Researcher: The target is a ferritin-like diiron domain-containing protein from Actinomycetes, and the binder is an antibody Fv.

Target sequence: MATGETGFTDVEFDLISVQYHSLKAGHDYGQYVRDAENAGRDDIASFFREVMQQDSERAHRCHQYLGEIMSAKGGQPG

Starting design: VH: QVQLQQWGAGLLKPSETLSLTCAVYGGSLSGYYWSWIRQPPGKGLEWIGEINQFGIANYNPSLKSRVTMSVDTSKNQFSLKVSSVTAADTAVYFCAREIDDPETSLVWGKGTTVTVSS VL: QSVLTQPPSASGTPGQRVSISCSGSSSDMDGALVWWYQQLPGTAPKLLIFLNSFRPSGVPDRFSGSKSGTSASLAISGLRSEDEADYYCAALLFDTPTYVFGTGTKVTVL

The predicted pose of the binder on its target:
């Protein structure tokens, strides 16, 4: 990906990449919560749930920014 | 370049367990999600699930009760089991690497035909 | 159960533009990320578009993807006879996250 050709394409890809990885990481932490609970470490399970919530919030923020960028492009679909 | 080779029993009776394995050559399991996808004869594609190098899996909700995926990092392989098969599980089964980056090459296995006899 | 609907067929003559829609409920498609695949008979699918609109290296720029609201679209401009194939969308659904393939579209070059 080339920085500087349009600027918006690079930023769109960066936002989509962060959204994608945040969603995948959040799912991974679900298993970590179960592992911590099975080990009797509810404090660590609580920490992993907090991380999952942060990942979900980050993905939602990426989605919001992508919507703003798409609107600024003048109504092309996608 | 990364290549996938897949194998497993292609003819099953109802109620048996389908077991397929996919080996990764020319690259590592680490850093990617690895998927199984199936296609019944004359029909479309259906995602079965995915797994990473730590054994963390995510499954199609409609199949989740019958599906287990696993990974063996020492052999650079990942596997699929589908329990209690019926004729509806007859399909070509593909293993694949998930693509999330323009520099990552597309990698799908060539497919394994699985037939569940009546 | 989540369903992504594509038209069963689409056609065009060489040089024309063909568009294929991929639609789902707002709850499935809002925030979803979309891949597009081409499948020639008897072969494994080939990736054309990933993450809504990006092309992997080696895919011609006459293939383009877009996503808006509850729908995604693949466009094939400058249609060629070798484009005759089945095309599938796949979406990574937001919050689950699980993948669902679309119903598939057969593209015919007239």
């Amino acid at each position: 990906m080339a920085t500087g050709e349009t600027g918006f394409t690079d930023v769109e890809f960066d936002l989509i990449s962060v959204q994608y990885h945040s969603l995948k990481a959040g799912h991974d932490y679900g298993q970590y919560v179960r592992d911590a609970e099975n080990a009797g470490r509810d404090d660590i399970a609580s920490f992993f749930r907090e991380v999952m919530q942060q990942d979900s919030e980050r993905a939602h923020r990426c989605h919001q920014y992508l919507g703003e960028i798409m609107s600024a492009k003048g109504g092309q679909p996608g | 370049q990364v290549q996938l080779q897949q194998w497993g029993a292609g003819l099953l009776k109802p109620s048996e367990t389908l077991s397929l394995t996919c080996a990764v050559y020319g690259g590592s399991l680490s850093g990617y999600y690895w998927s199984w996808i199936r296609q019944p004869p004359g029909k479309g594609l259906e995602w079965i699930g995915e797994i990473n190098q730590f054994g963390i899996a995510n499954y199609n909700p409609s199949l989740k009760s019958r599906v287990t995926m696993s990974v063996d990092t020492s052999k650079n392989q990942f596997s699929l089991k589908v329990s209690s098969v019926t004729a509806a599980d007859t399909a070509v089964y593909f293993c694949a690497r998930e693509i999330d980056d323009p520099e990552t090459s597309l990698v799908w296995g060539k497919g394994t035909t699985v037939t569940v006899s009546s | 159960q989540s369903v992504l609907t594509q038209p069963p067929s689409a056609s065009g003559t060489p040089g024309q533009r063909v568009s294929i829609s991929c639609s789902g409920s707002s709850s499935d498609m809002d925030g979803a990320l979309v891949w597009w695949y081409q499948q020639l008979p008897g072969t494994a699918p080939k990736l054309l578009i990933f993450l809504n609109s990006f092309r992997p290296s080696g895919v011609p720029d006459r293939f383009s993807g877009s996503k808006s609201g509850t729908s995604a679209s693949l466009a094939i401009s400058g249609l060629r006879s070798e484009d005759e194939a089945d095309y599938y969308c796949a979406a990574l659904l937001f919050d689950t996250p699980t993948y669902v393939f679309g119903t598939g579209t057969k593209v015919t070059v007239l």

How does the starting design sit on the target?

Modeller: Every structure here is a computed model, and every binding outcome is a prediction from such models, not a measurement. HC and LC mark the binder's heavy and light chains, each numbered sequentially rather than by an antibody scheme.

The Fv lies across a helical surface. LC Leu33, Trp35, Phe50, Leu51, Phe54 and Leu92 cover a hydrophobic patch formed by target Phe13, Ile16 and Tyr20, joined by HC Asp100 and Pro102. LC Phe94 rests near target Leu23, and LC Pro97 meets target His27. Toward the polar end, HC Glu50 and Glu98 form salt bridges with target Lys24, HC Tyr33 hydrogen-bonds to target Asp28, and HC Ile56 lies alongside.

Researcher: What happens in the trial of HC aspartate 100 to tyrosine?

Modeller: Predicted binding is about unchanged. The aspartate, in CDR-H3, lies against target Tyr20, but the variant cannot be placed reliably, so what the tyrosine touches is uncertain. The starting design remains the running best.

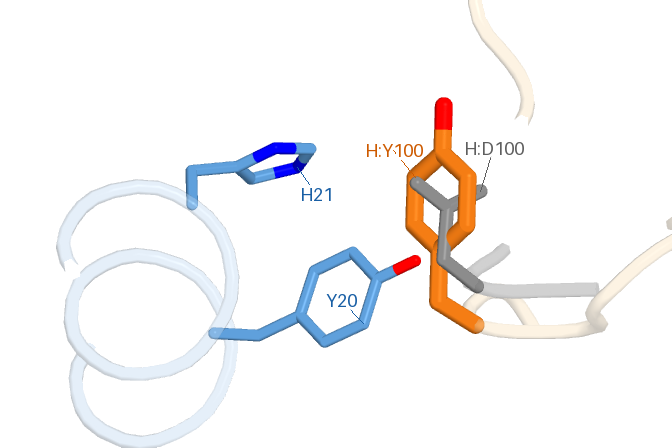
HC aspartate 100 to tyrosine, with the old side chain in gray, the new one in orange, and target Tyr20 and His21 in blue. In every panel, a dashed line is a polar contact in that particular model; a bond that most other predictions lack is treated as absent in the text.

Researcher: And LC phenylalanine 94 to tyrosine, in CDR-L3?

Modeller: That is computed to be unfavorable, so phenylalanine stays. Its ring nestles among target Gln19, Leu23, Ala59 and His60. An added hydroxyl may be hard to accommodate there, though without a dependable model of the variant complex this is conjecture.

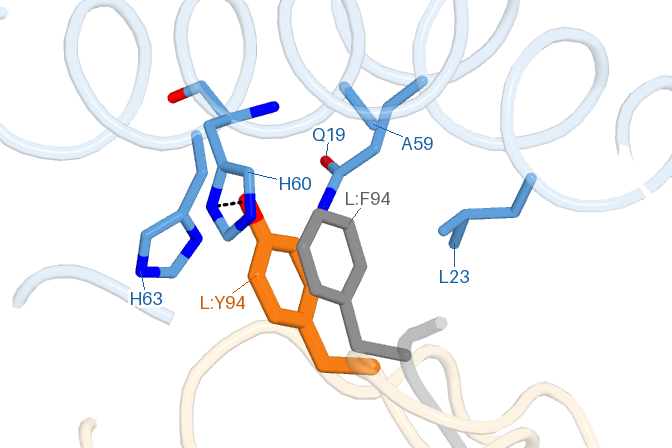
LC phenylalanine 94 to tyrosine, with target Gln19, Leu23, Ala59, His60 and His63.

Researcher: What about LC leucine 51 to phenylalanine, in CDR-L2?

Modeller: It is predicted to boost binding greatly, and this variant becomes the running best. Leucine touches target Ile16 and Tyr20; phenylalanine keeps those contacts and extends to Phe13 and Ser17. The broader ring probably covers the hydrophobic face of the helix more fully. Elsewhere, HC Asn52 gains a hydrogen bond to target Asp28 and LC Pro97 reaches target Leu23, while LC Phe54 loses touch with target Ile16.

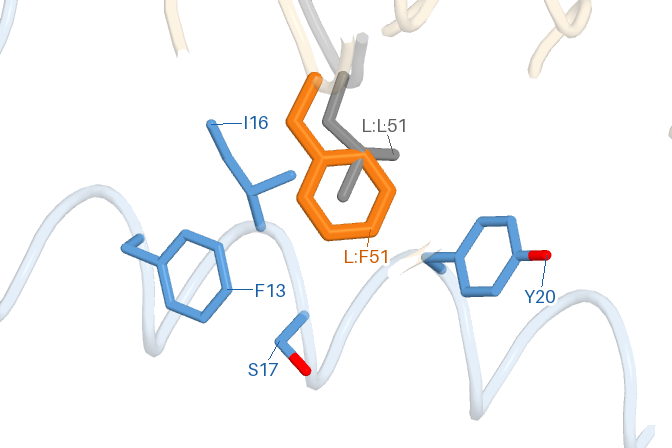
LC leucine 51 to phenylalanine, with target Phe13, Ile16, Ser17 and Tyr20.

Researcher: How does LC asparagine 52 to tryptophan fare, next door?

Modeller: It is computed to be strongly unfavorable and is dropped. Asparagine only grazes target Ile16, and tryptophan finds no lasting contact, while LC Phe51 loses its contact with target Ser17. The bulky ring may disturb the loop and offer nothing in return.

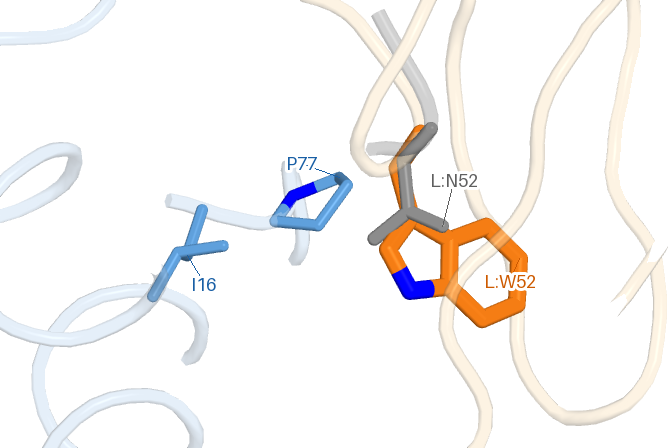
LC asparagine 52 to tryptophan, with target Ile16 and Pro77.

Researcher: What does HC aspartate 100 to tyrosine do with LC Phe51 in place?

Modeller: In this setting it is predicted to diminish binding, so aspartate stays. In the running best, the aspartate both touches target Tyr20 and hydrogen-bonds to target His21. Tyrosine leans on the same residues without that bond. The starting design lacks the bond, which may explain why the same substitution makes little difference there.

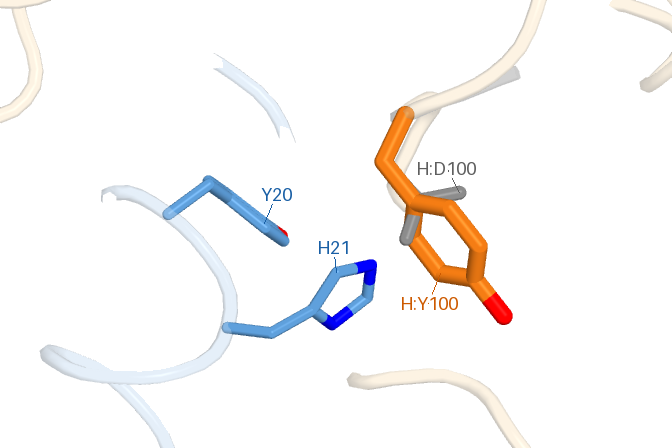
HC aspartate 100 to tyrosine, with target Tyr20 and His21.

Researcher: And HC aspartate 100 to phenylalanine?

Modeller: This substitution is predicted to diminish binding sharply and is not kept. Phenylalanine has no polar group to replace the aspartate's bond to target His21. That is a plausible cost, but the variant's placement is too uncertain to say what its ring contacts.

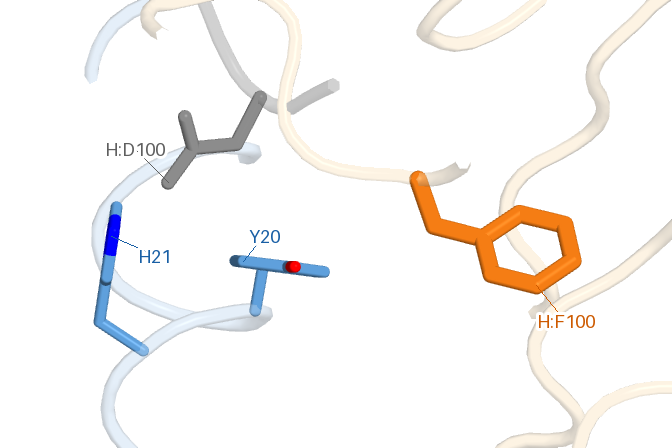
HC aspartate 100 to phenylalanine, overlaid on the earlier design's pose, with target Tyr20 and His21.

Researcher: In CDR-H2, what comes of HC isoleucine 56 to tyrosine?

Modeller: The change is computed to be unfavorable, and isoleucine is retained. Isoleucine sits against target Asp28, Gln31 and Tyr32. Tyrosine keeps Gln31 and Tyr32 and adds a hydrogen bond to target Asp35, but gives up Asp28. A surface hydrogen bond competes with water, so it may not repay the lost packing.

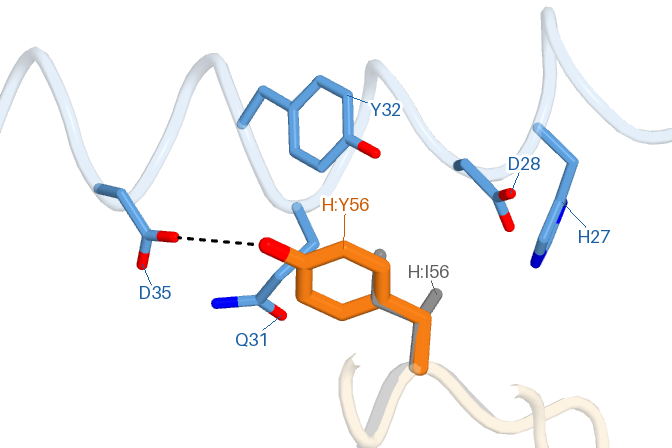
HC isoleucine 56 to tyrosine, with target His27, Asp28, Gln31, Tyr32 and Asp35.

Researcher: What about HC glutamate 98 to isoleucine, in CDR-H3?

Modeller: That is computed to be highly unfavorable, so glutamate stays. It forms a salt bridge with target Lys24 and a hydrogen bond to target Tyr20, whereas isoleucine can make neither and has no stable contact. HC Asp100 also loses its bond to target His21, and LC Pro97 its contact with target Leu23. The carboxylate appears to anchor this part of the interface.

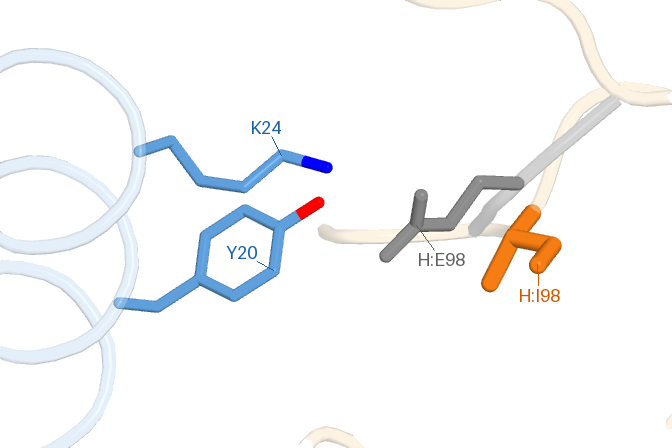
HC glutamate 98 to isoleucine, with target Tyr20 and Lys24.

Researcher: How does the trial of LC proline 97 to valine turn out?

Modeller: Valine is predicted to boost binding and joins LC Phe51 in the running best. Proline, in CDR-L3, touches target Leu23 and His27; valine holds on to these and adds Lys24. Its branched, nonpolar side chain likely suits the surface made by the leucine and the hydrocarbon stem of the lysine.

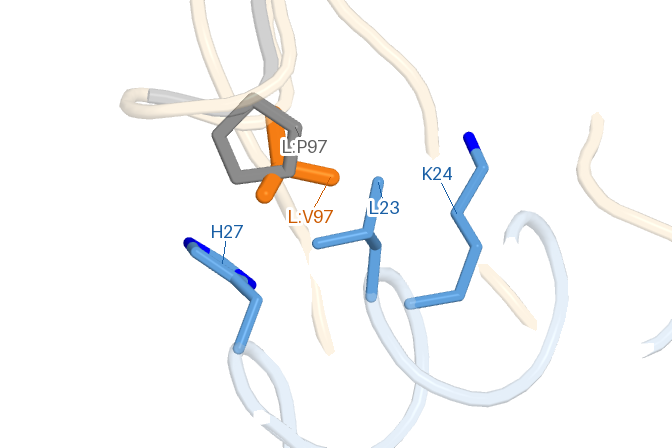
LC proline 97 to valine, with target Leu23, Lys24 and His27.

Researcher: And LC phenylalanine 94 to valine, in the same loop?

Modeller: Here valine is predicted to diminish binding and is set aside. Where phenylalanine spans target Gln19, Leu23, Ala59 and His60, valine reaches only Leu23. It seems too short to bridge the site.

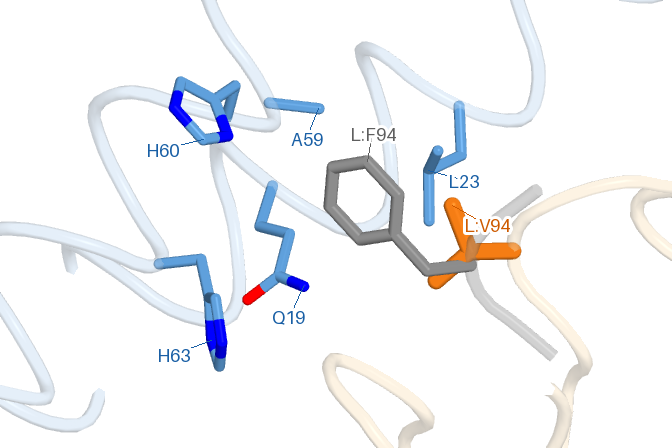
LC phenylalanine 94 to valine, with target Gln19, Leu23, Ala59, His60 and His63.

Researcher: What is the effect of LC valine 97 to glutamate?

Modeller: It is computed to be very unfavorable, so valine remains. Glutamate keeps contact with target Leu23 but loses Lys24 and His27, forming no salt bridge despite the nearby lysine. The backbone of HC Ala57 gains a hydrogen bond to target His27, and LC Phe94 reaches target His63, but these apparently cannot offset putting a charge where nonpolar packing fits.

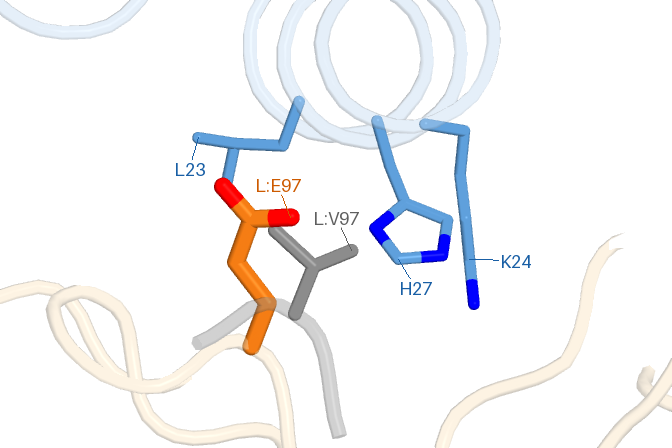
LC valine 97 to glutamate, with target Leu23, Lys24 and His27.

Researcher: What about the charge reversal of HC glutamate 103 to arginine?

Modeller: It is computed to be roughly neutral, leaving the running best as it is. This CDR-H3 glutamate has no persistent contact with the target. Arginine hydrogen-bonds to the backbone of target Glu5 and touches Thr6. Those lie near the chain's N terminus, where flexibility may make contacts worth little.

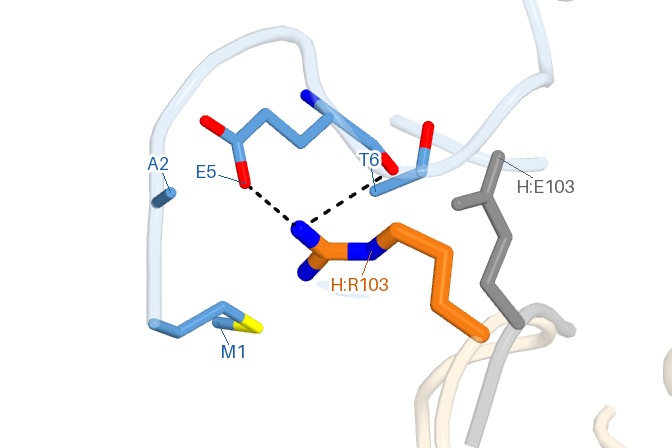
HC glutamate 103 to arginine, with target Met1, Ala2, Glu5 and Thr6.

Researcher: And LC serine 53 to tyrosine, in CDR-L2?

Modeller: Predicted binding hardly moves, and serine is kept. It just brushes target Glu12, while tyrosine forms a hydrogen bond to that residue. The new bond may do little more than replace one with water.

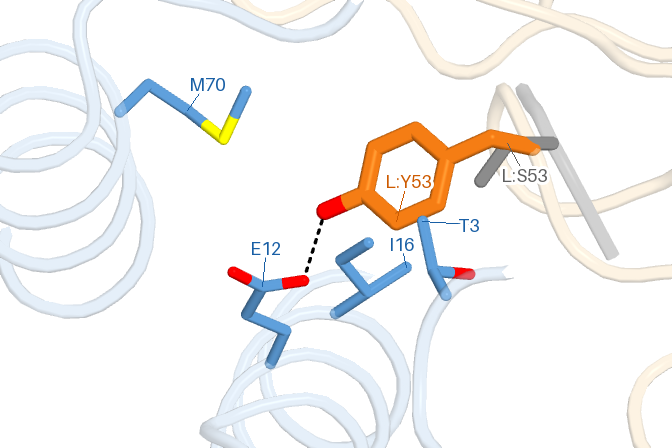
LC serine 53 to tyrosine, with target Thr3, Glu12, Ile16 and Met70.

Researcher: How does HC tyrosine 32 to histidine compare?

Modeller: It is predicted to leave binding much the same and is not carried forward. Neither side chain at this CDR-H1 position engages the target consistently, which fits the lack of effect.

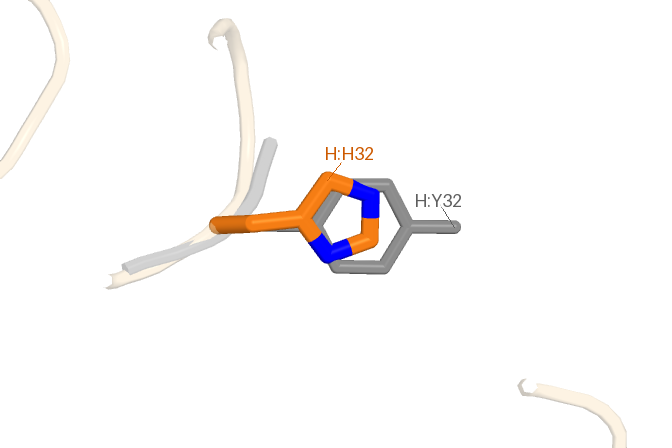
HC tyrosine 32 to histidine, with no target residue close enough to be drawn.

Researcher: What happens with LC phenylalanine 94 to leucine?

Modeller: Leucine is computed to be unfavorable, so phenylalanine stays. Leucine retains target Leu23 and His60 but lets go of Gln19 and Ala59. Together with the valine and tyrosine trials, this suggests the site prefers the reach of a flat ring without an added hydroxyl.

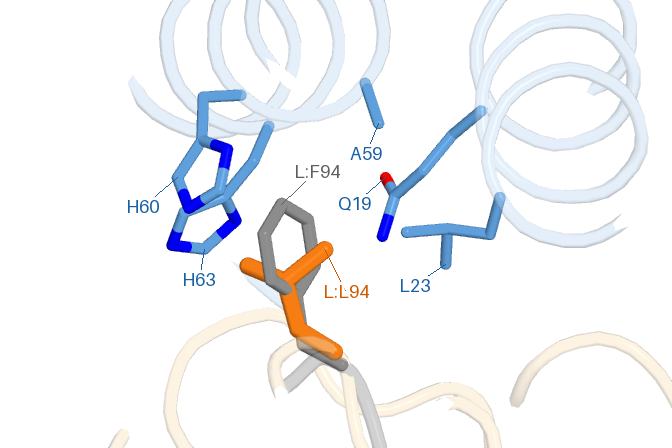
LC phenylalanine 94 to leucine, with target Gln19, Leu23, Ala59, His60 and His63.

Researcher: And HC leucine 106 to aspartate, in CDR-H3?

Modeller: This substitution is computed to be favorable and enters the running best. Neither residue makes sustained contact with the target, so the contacts do not explain the gain. An indirect effect on the loop's shape is possible, but speculative.

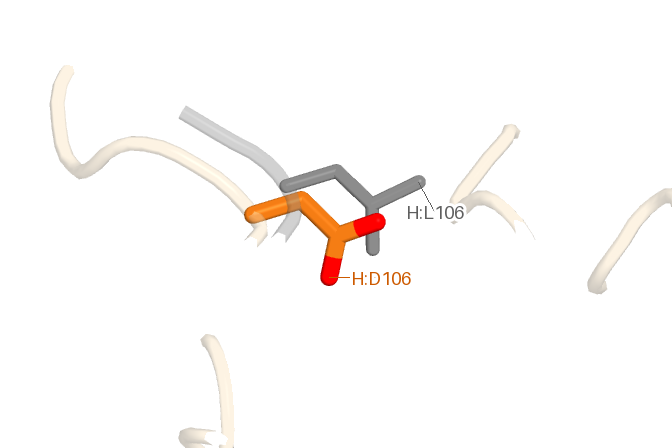
HC leucine 106 to aspartate, with no target residue near enough to be shown.

Researcher: What does LC valine 97 to threonine do?

Modeller: It is predicted to diminish binding, and valine is retained. Threonine still touches target Leu23 and Lys24 but loses His27, and HC Asn58 loses the hydrogen bond it makes to that histidine in the running best. Threonine resembles valine with a hydroxyl in place of a methyl, so nonpolar character seems to matter here as well as shape.

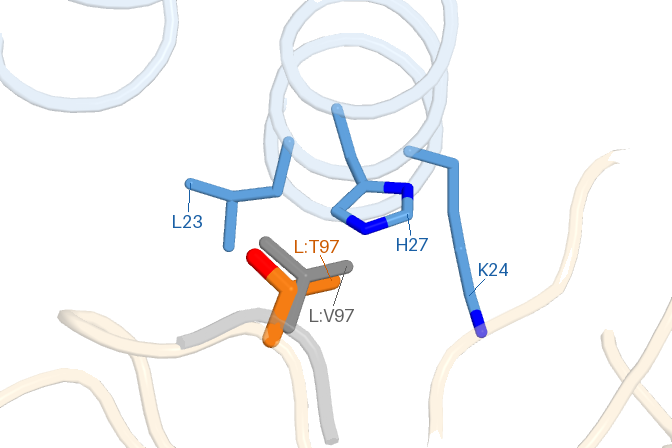
LC valine 97 to threonine, with target Leu23, Lys24 and His27.

Researcher: Which design ranks highest overall?

Modeller: The one combining LC leucine 51 to phenylalanine, LC proline 97 to valine and HC leucine 106 to aspartate. It is predicted to bind far better than the starting design, and its interface is modelled with confidence.

Final design: VH: QVQLQQWGAGLLKPSETLSLTCAVYGGSLSGYYWSWIRQPPGKGLEWIGEINQFGIANYNPSLKSRVTMSVDTSKNQFSLKVSSVTAADTAVYFCAREIDDPETSDVWGKGTTVTVSS VL: QSVLTQPPSASGTPGQRVSISCSGSSSDMDGALVWWYQQLPGTAPKLLIFFNSFRPSGVPDRFSGSKSGTSASLAISGLRSEDEADYYCAALLFDTVTYVFGTGTKVTVL

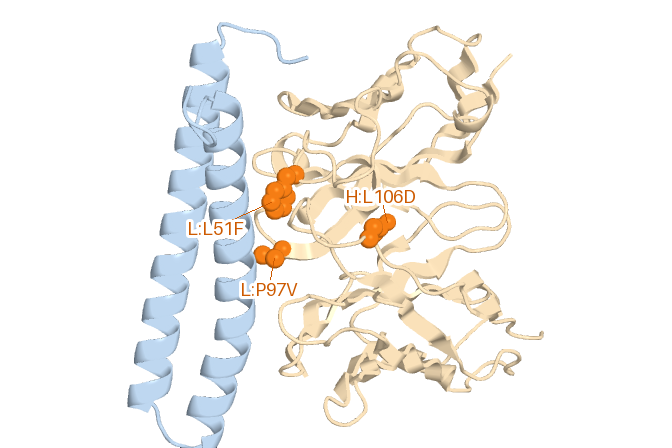
The whole final complex, with the target in pale blue, the binder in pale orange, and the side chains that differ from the start as orange spheres.

Researcher: What does this target want from a binder?

Modeller: The predictions favor close nonpolar packing from the light chain: phenylalanine at LC 51 over target Phe13, Ile16 and Tyr20, phenylalanine at LC 94 between target Leu23 and His60, and valine at LC 97 against target Leu23, Lys24 and His27. From the heavy chain they favor well-placed carboxylates, with HC Glu98 engaging target Tyr20 and Lys24, and HC Asp100 bonding to target His21. They also prefer isoleucine to tyrosine at HC 56 and, for no evident contact reason, aspartate to leucine at HC 106.

They argue against isoleucine at HC 98, aromatic rings at HC 100, tryptophan at LC 52, smaller side chains or a hydroxyl at LC 94, and polar or acidic residues at LC 97. Extra hydrogen bonds from HC 103 or LC 53 bring no clear predicted gain.